# Substitutions in a helical minibinder against a bacterial RbsD/FucU protein

The target is a bacterial protein of the RbsD/FucU transport family, or possibly one domain of it. Its site is mostly helical, with exposed proline and leucine side chains among glutamines and glutamates.

Target sequence: MLKGIDPLLSPELLKVLSSMGHRHEIAIVDANYACDPGKVNVIRLDGVPAPAALRAVLSVLPLERNDPEGCWRMIAKSDPANEQPIFLEFQQAIAEFEDVEMKLGTLSTADFKDRARGAYAVLVTGERRPYGNILLRKGTVKLTK

The binder has 63 residues and meets the site with two helices.

Starting design: SEGVVRELKEELARLRAEFQATLARYRAAVRAGETPAARSLRAVLYMIATNIGRVARELRENQ

Predicted structure:
């Protein structure tokens, strides 16, 4: 364990997050999410809910600000307006860690899976609720000086 | 200062608890099919999240 570092951030996860370049992506996904058999950088946080994993990641990973969105959830029930309680937990986590209002974008299941297939990493959680998936795009750290 | 950081931490804890309590009410309204109540609770949840963000940012600036 390290001072100021969330205990959920394992050495493997920290290595991945630190190694990601500007605009590389990481998907945080529920326990039922099917990764391609050959996908690299698949990290498991068994028994961890997706919002807790998200908060841990956001404590160190800056989100991209040059898009209207730097993060995206899955659309539930093929209806972009369908609300799931987990989406509100995602929005709370983003609001807690980002310096400006950041919109939580939406992707169809197909589009989410296509982007996650190309992501730098996939973080598989123990989340059991449906649609417990969020995609993050790494931004840059703002330096003052 | 020590006192400002303590006050911000306490406020953040209160807001997080309020968010979770309000989220539970929202889930109940959705399960019950109470669409106007669910919509109102969602608006409250967004407001609490905004306040959490404000306090969290102020806390980071004071540490």
């Amino acid at each position: 364990m390290l001072k100021g570092i969330d205990p959920l951030l394992s050495p493997e996860l920290l290595k991945v997050l630190s190694s990601m370049g500007h605009r590389h992506e990481i998907a945080i996904v529920d326990a039922n999410y099917a990764c391609d058999p050959g996908k690299v950088n698949v990290i498991r946080l068994d028994g961890v809910p997706a919002p807790a994993a998200l908060r841990a990641v956001l404590s160190v990973l800056p989100l991209e600000r040059n898009d209207p969105e730097g993060c995206w959830r899955m659309i539930a029930k093929s209806d972009p307006a369908n609300e799931q309680p987990i989406f509100l937990e995602f929005q709370q986590a983003i609001a807690e860690f980002e310096d400006v209002e950041m919109k939580l974008g939406t992707l169809s299941t197909a589009d989410f899976k296509d982007r996650a297939r190309g992501a730098y990493a996939v973080l598989v959680t123990g989340e059991r609720r449906p649609y417990g998936n969020i995609l993050l795009r790494k931004g840059t750290v703002k330096l003052t000086k | 200062s020590e006192g400002v950081v303590r006050e911000l931490k306490e406020e953040l804890a209160r807001l997080r608890a309020e968010f979770q309590a309000t989220l539970a009410r929202y889930r109940a309204a959705v399960r019950a099919g109470e669409t106007p109540a669910a919509r109102s609770l969602r608006a409250v949840l967004y407001m609490i999240a905004t306040n959490i963000g404000r306090v969290a940012r102020e806390l980071r600036e004071n540490q």

Every structure and effect described here is computed by structure prediction, and binding has not been measured. Each step applies a pair of substitutions to the reference, meaning the best design so far, and is compared with it.

## The helical face from target E83 to E96

Step 1 is R42L/A49K, both on binder helix 2. R42 forms a salt bridge with target E83, and A49 rests against target Q92. The modelled interface deteriorates sharply, and the starting design remains the reference. The variant cannot be placed reliably, so its contacts are unknown. A long, charged lysine may fit poorly beside target Q92, though its effect cannot be separated from the loss of R42.

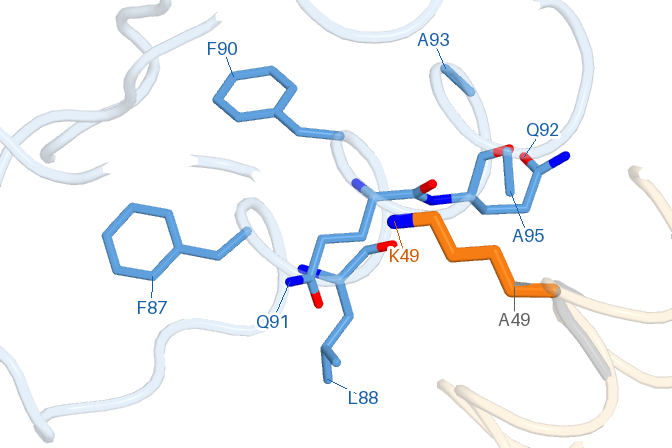
A49K laid onto the reference pose near target L88, Q91, Q92 and A95, with the old side chain gray, the new one orange and target residues blue. The close-ups each come from a single predicted structure, whose polar contacts are dashed; only those that persist from model to model count as bonds in the text.

Step 2 makes L23R/R57K. On helix 1, L23 lies against target P85, L88 and E89, while R57 on helix 2 only grazes target E98 and D99. Predicted binding is greatly reduced, and no dependable arrangement emerges. R57K is conservative and peripheral, so the likelier cause is a charge placed against the nonpolar proline and leucine.

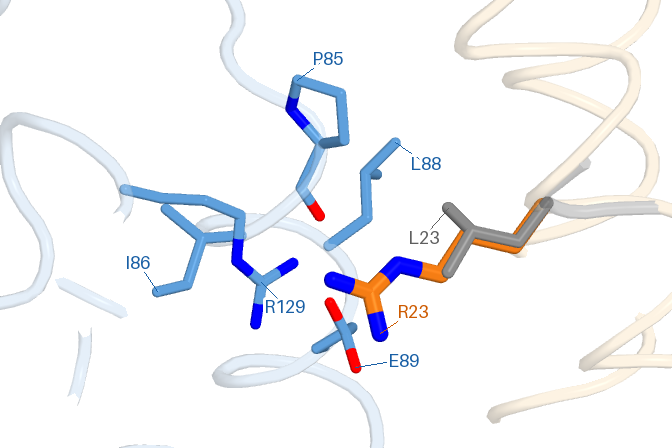
L23R overlaid on the reference pose, with target P85, L88 and E89.

In step 3, F19M/R42E replaces the helix 1 ring that covers target L88 and Q92 and reverses the charge facing target E83. This is a far poorer predicted binder, with no trustworthy pose. Losing a broad aromatic surface while bringing two acids together may be more than this interface tolerates.

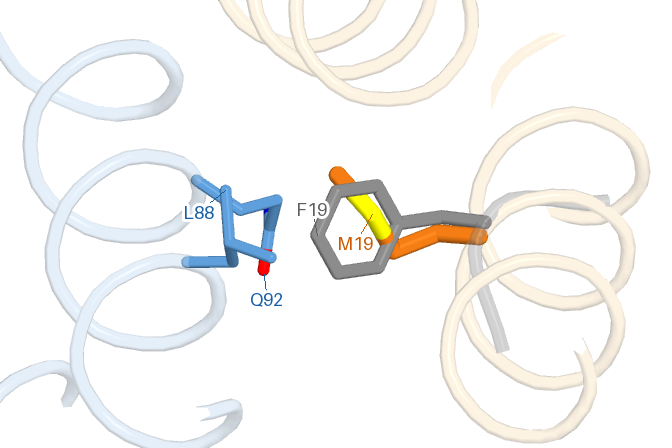
F19M laid onto the reference pose beside target L88 and Q92.

Step 4 tries A24R/G53Q. A24 on helix 1 has no lasting target contact, and G53 on helix 2 just brushes target A95 and E96. The modelled interaction gets much weaker, and the binder's placement is uncertain. Glycine may allow a close approach between helices that glutamine obstructs.

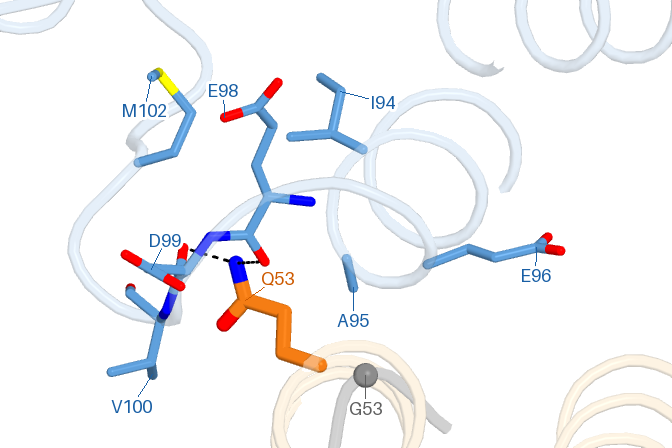
G53Q near target A95, E96, E98 and V100.

Step 5, L23Y/Y46N, changes the leucine over target P85, L88 and E89 and the helix 2 tyrosine against target L88 and Q91. Predicted binding is reduced. No reliable contacts can be read, but enlarging one side chain while shortening the other could spoil the fit around target L88.

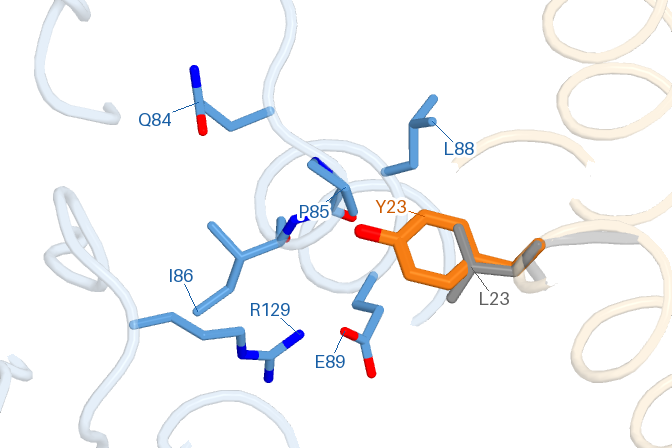
L23Y superimposed on the reference pose near target P85, L88 and E89.

Step 6 introduces Y26R/R42Q. Y26 on helix 1 leans on target P85 and L88, and R42 pairs with target E83. The modelled interface deteriorates, leaving no well-defined pose. Arginine is plausibly a poor replacement for a ring on this nonpolar patch, and neutral glutamine cannot form a salt bridge.

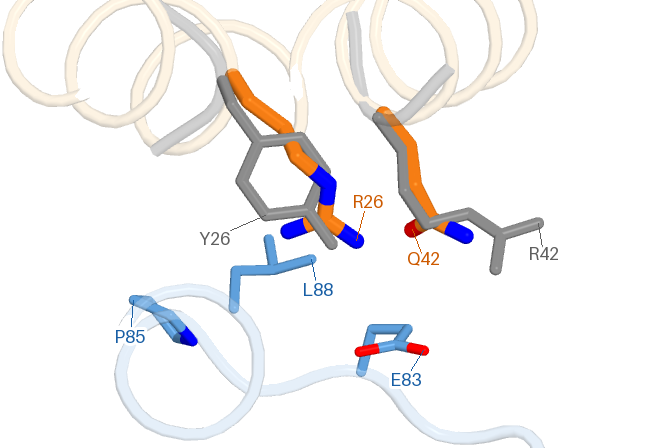
Y26R/R42Q with target E83, P85 and L88.

Step 7 combines Y26M/G53I, altering the same tyrosine and the glycine near target A95 and E96. The pair is predicted to weaken binding greatly, so the starting design is still the reference. The complex is again poorly defined. Together with steps 4 and 6, this suggests a preference for a ring at binder position 26 and little bulk at 53, although neither is tested alone.

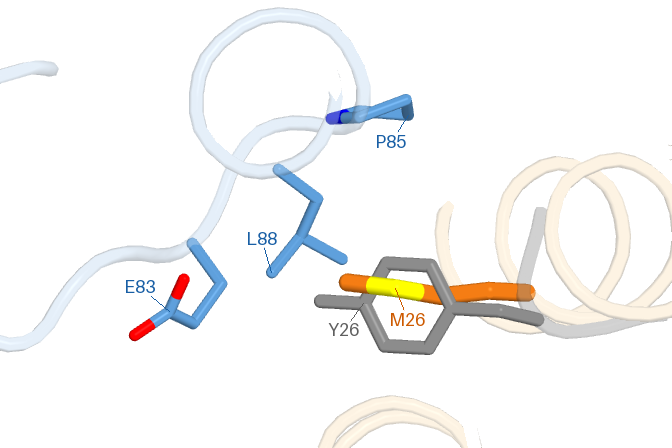
Y26M beside target E83, P85 and L88.

## Binder helix 1 and the ends of the site

Step 8 makes R16H/R27D on helix 1. R16 forms a salt bridge with target E96, and R27 touches target P85 at the other end of the site. The modelled interface improves greatly, and this variant becomes the reference.

H16 hydrogen-bonds to target E96, and D27 keeps the contact with target P85. Elsewhere, binder Q20 gains a hydrogen bond to target E89, while binder Y26 loses its contact with P85. Shorter side chains or less positive charge may let helix 1 settle more favorably, but the contacts do not clearly explain so large a gain.

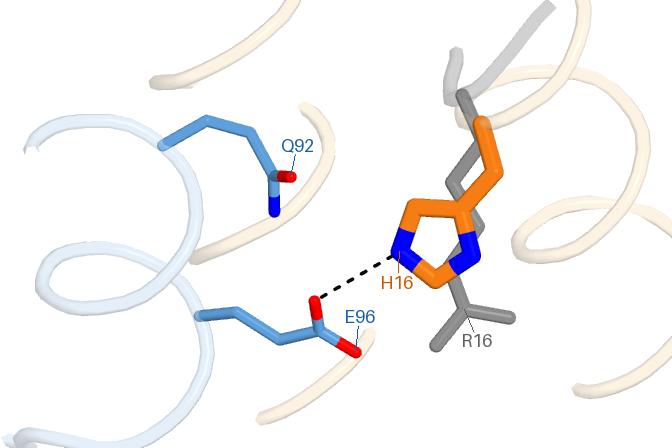
R16H with target Q92 and E96.

Step 9 is V30R/M47G, on helices 1 and 2 respectively, where neither old residue has a consistent target contact. The modelled interaction gets stronger, and both substitutions are carried forward. R30 reaches target P85, G47 remains out of contact, and binder Y26 gains a hydrogen bond to target E83. The long arginine probably extends the interface over the proline, though an indirect contribution from M47G is possible.

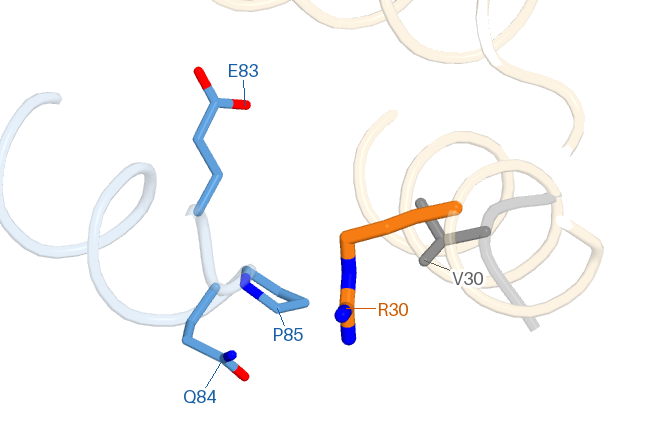
V30R near target E83, Q84 and P85.

Step 10 applies F19V/I52M. In the current reference, F19 covers target L88, E89 and Q92, and I52 on helix 2 meets target Q92 and E96. Predicted binding is essentially unchanged, and the reference is kept.

V19 only skims target L88, M52 retains target Q92, and the binder shifts. Its Y26 now lies against target E83 and hydrogen-bonds to the backbone of target A81, while R30 forms a salt bridge with target D79. In exchange, H16 loses its hydrogen bonds to target R55 and E96, and L23 leaves target E89. Gains along the loop appear to offset the losses elsewhere.

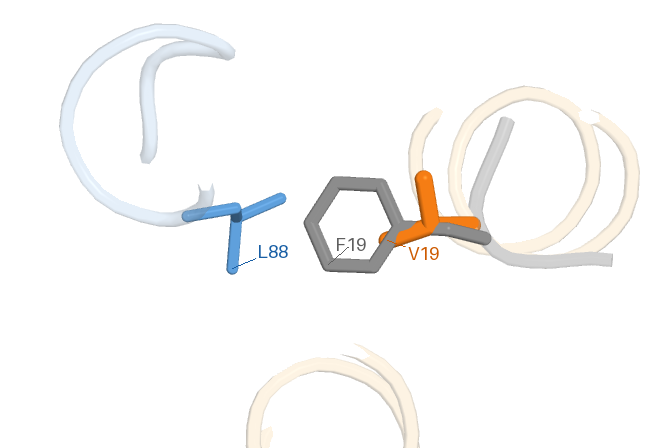
F19V beside target L88, with the old binder laid onto the new pose.

In step 11, L23T/R60W changes the leucine against target P85, L88 and E89 and the helix 2 arginine that hydrogen-bonds to the backbone of target E96. The result is a much poorer predicted binder that cannot be positioned with confidence. Threonine offers less nonpolar surface than leucine, and tryptophan lacks arginine's flexible reach, so either could contribute.

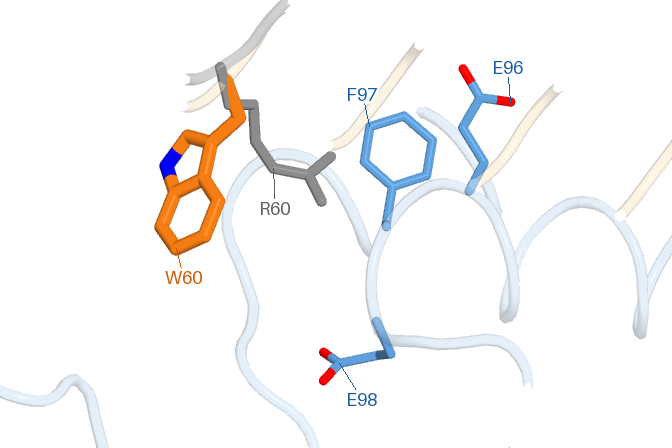
R60W overlaid on the reference pose near target E96, F97 and E98.

Step 12 tests H16R/R42E. H16 hydrogen-bonds to target R55 and E96, and R42 holds its salt bridge with target E83. The modelled interaction stays about as strong, and the reference does not change.

R16 regains the salt bridge with target E96 but sits near the positive target R55. E42 still touches target E83 despite their shared charge, and binder Y26 loses its hydrogen bond there. The contacts do not explain why this costs so little. The result suggests that the E83 salt bridge is dispensable in this background, and it cautions against crediting step 8 to histidine alone.

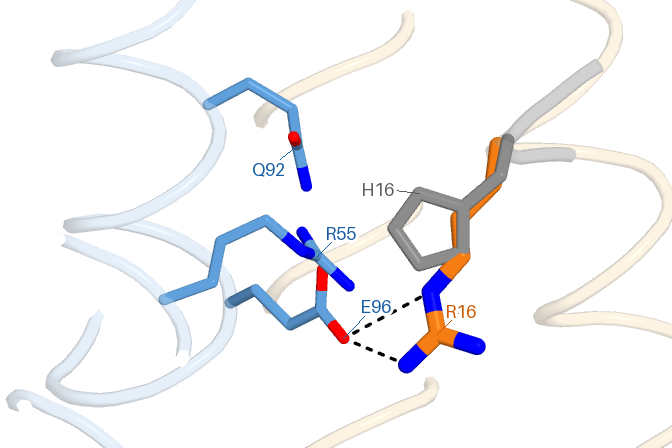
H16R with target R55, Q92 and E96.

## Binder helix 2 along target Q91, Q92 and E96

Step 13 makes A56V/R60K. A56 sits against target E96, whose backbone accepts a hydrogen bond from R60. Predicted binding is reduced. V56 keeps the E96 contact, but K60 has no persistent partner. Positive charge alone seems insufficient at position 60, where arginine's longer reach may matter, although the added bulk of valine could also carry a cost.

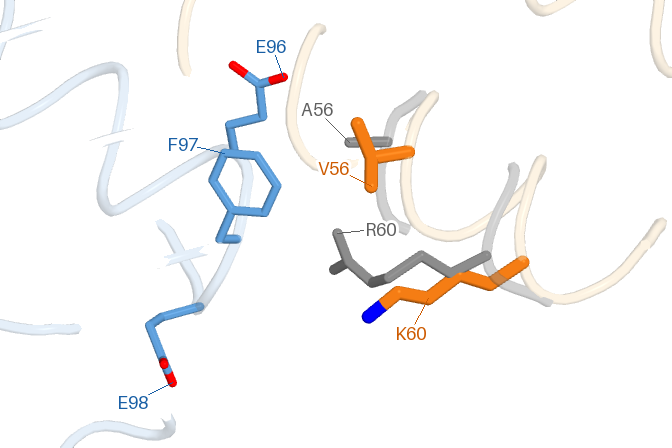
A56V/R60K beside target E96, F97 and E98.

Step 14, R42K/I52A, shortens both the partner of target E83 and the side chain spanning target Q92 and E96. The modelled interface deteriorates. K42 preserves the salt bridge and also touches target L88, whereas A52 reaches only E96. Lost packing against target Q92 is the more likely explanation.

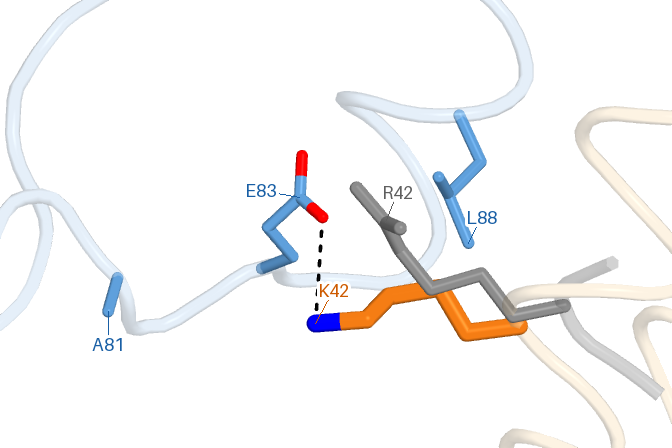
R42K with target A81, E83 and L88.

Step 15 pairs Q20D/I52M. Q20 on helix 1 now makes only glancing contact with target E89, and I52 lies across target Q92 and E96. The modelled interaction gets far weaker, with no credible pose. Because I52M is tolerated in step 10, suspicion falls on an aspartate close to the acidic E89. That earlier variant also carries F19V and shifts its pose, so the comparison is imperfect.

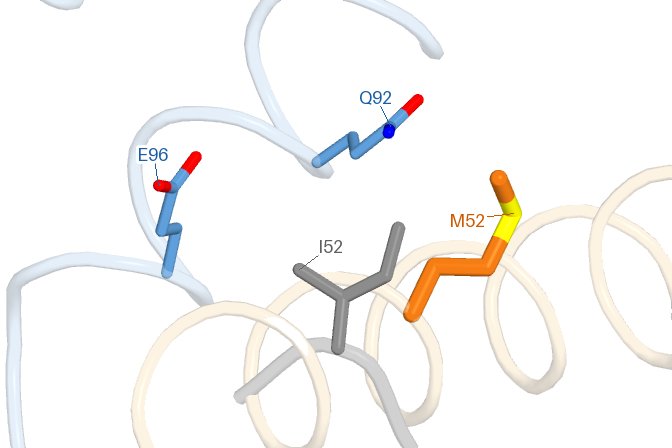
I52M near target Q92 and E96.

Step 16 introduces Y46L/A49I. In this reference, Y46 only brushes target Q91, and A49 contacts target Q92. Predicted binding is improved, and the variant becomes the reference.

L46 lightly touches target L88 and Q91, while I49 rests against both Q91 and Q92. Binder R60 gains a hydrogen bond to the backbone of target E98, and H16 loses the one to target R55. Glutamine has a nonpolar stem beneath its amide, and isoleucine plausibly covers these stems better than alanine does. Y46L may share the credit.

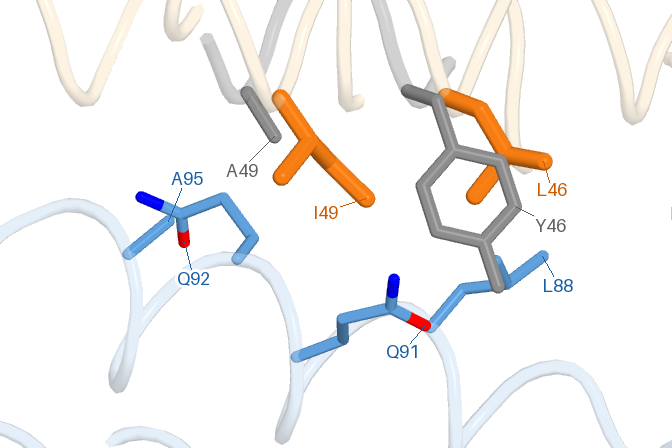
Y46L/A49I with target L88, Q91, Q92 and A95.

Step 17 is R30V/I49S, replacing the arginine on target P85 and the isoleucine on target Q91 and Q92. These substitutions are predicted to weaken binding and are not kept. V30 falls out of contact, S49 touches only Q92, and binder R60 loses its bond to the backbone of target E98. This fits the idea that reach at position 30 and nonpolar bulk at 49 are useful, without separating the two.

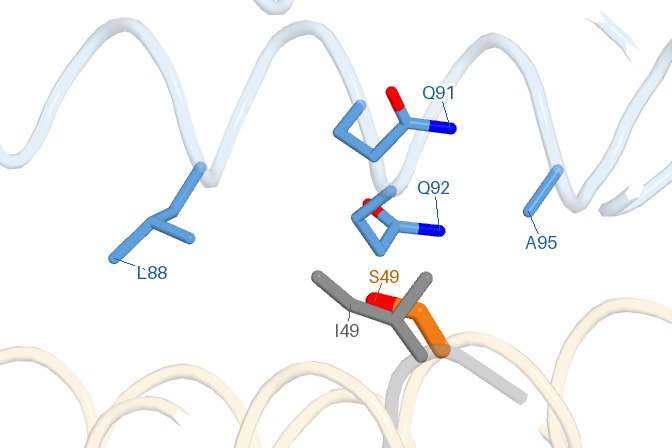
I49S near target L88, Q91, Q92 and A95.

## The whole interface

The best design is the variant from step 16, which carries R16H/R27D/V30R/Y46L/M47G/A49I. It is a far better predicted binder than the starting design, and its interface is modelled with confidence.

Final design: SEGVVRELKEELARLHAEFQATLARYDAARRAGETPAARSLRAVLLGIITNIGRVARELRENQ

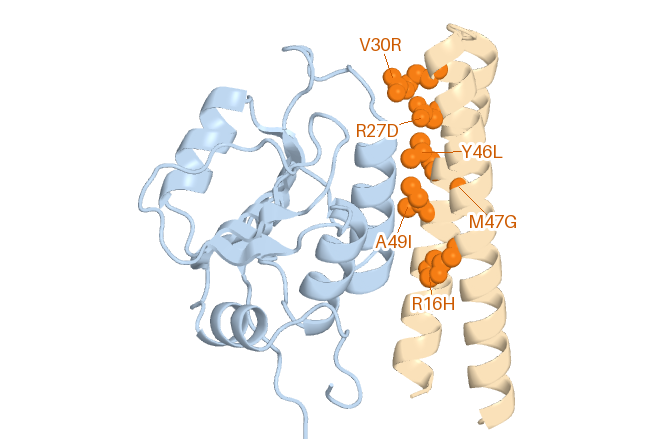
The final complex, with the target pale blue, the binder pale orange and side chains that differ from the start as orange spheres.

The predictions favor a binder that covers the nonpolar parts of this acidic site and adds hydrogen bonds at its ends. On helix 1, F19, L23 and Y26 surround target L88, with L23, Y26, D27 and R30 against target P85. On helix 2, the branched nonpolar I49 and I52 cover target Q91, Q92 and E96, followed by the small G53 and A56. At one end, binder H16 bonds to target E96, and R60 reaches the backbone of E96 and E98. At the other, binder Y26 and R42 engage target E83, although the charge at position 42 can vary in some backgrounds.

Since all substitutions come in pairs, preferences at single positions remain inferences. The predictions favor keeping leucine at binder position 23, tyrosine at 26 and arginine at 60. They argue against bulk at 53, lysine or serine at 49, alanine at 52, and an acid at 20 facing target E89.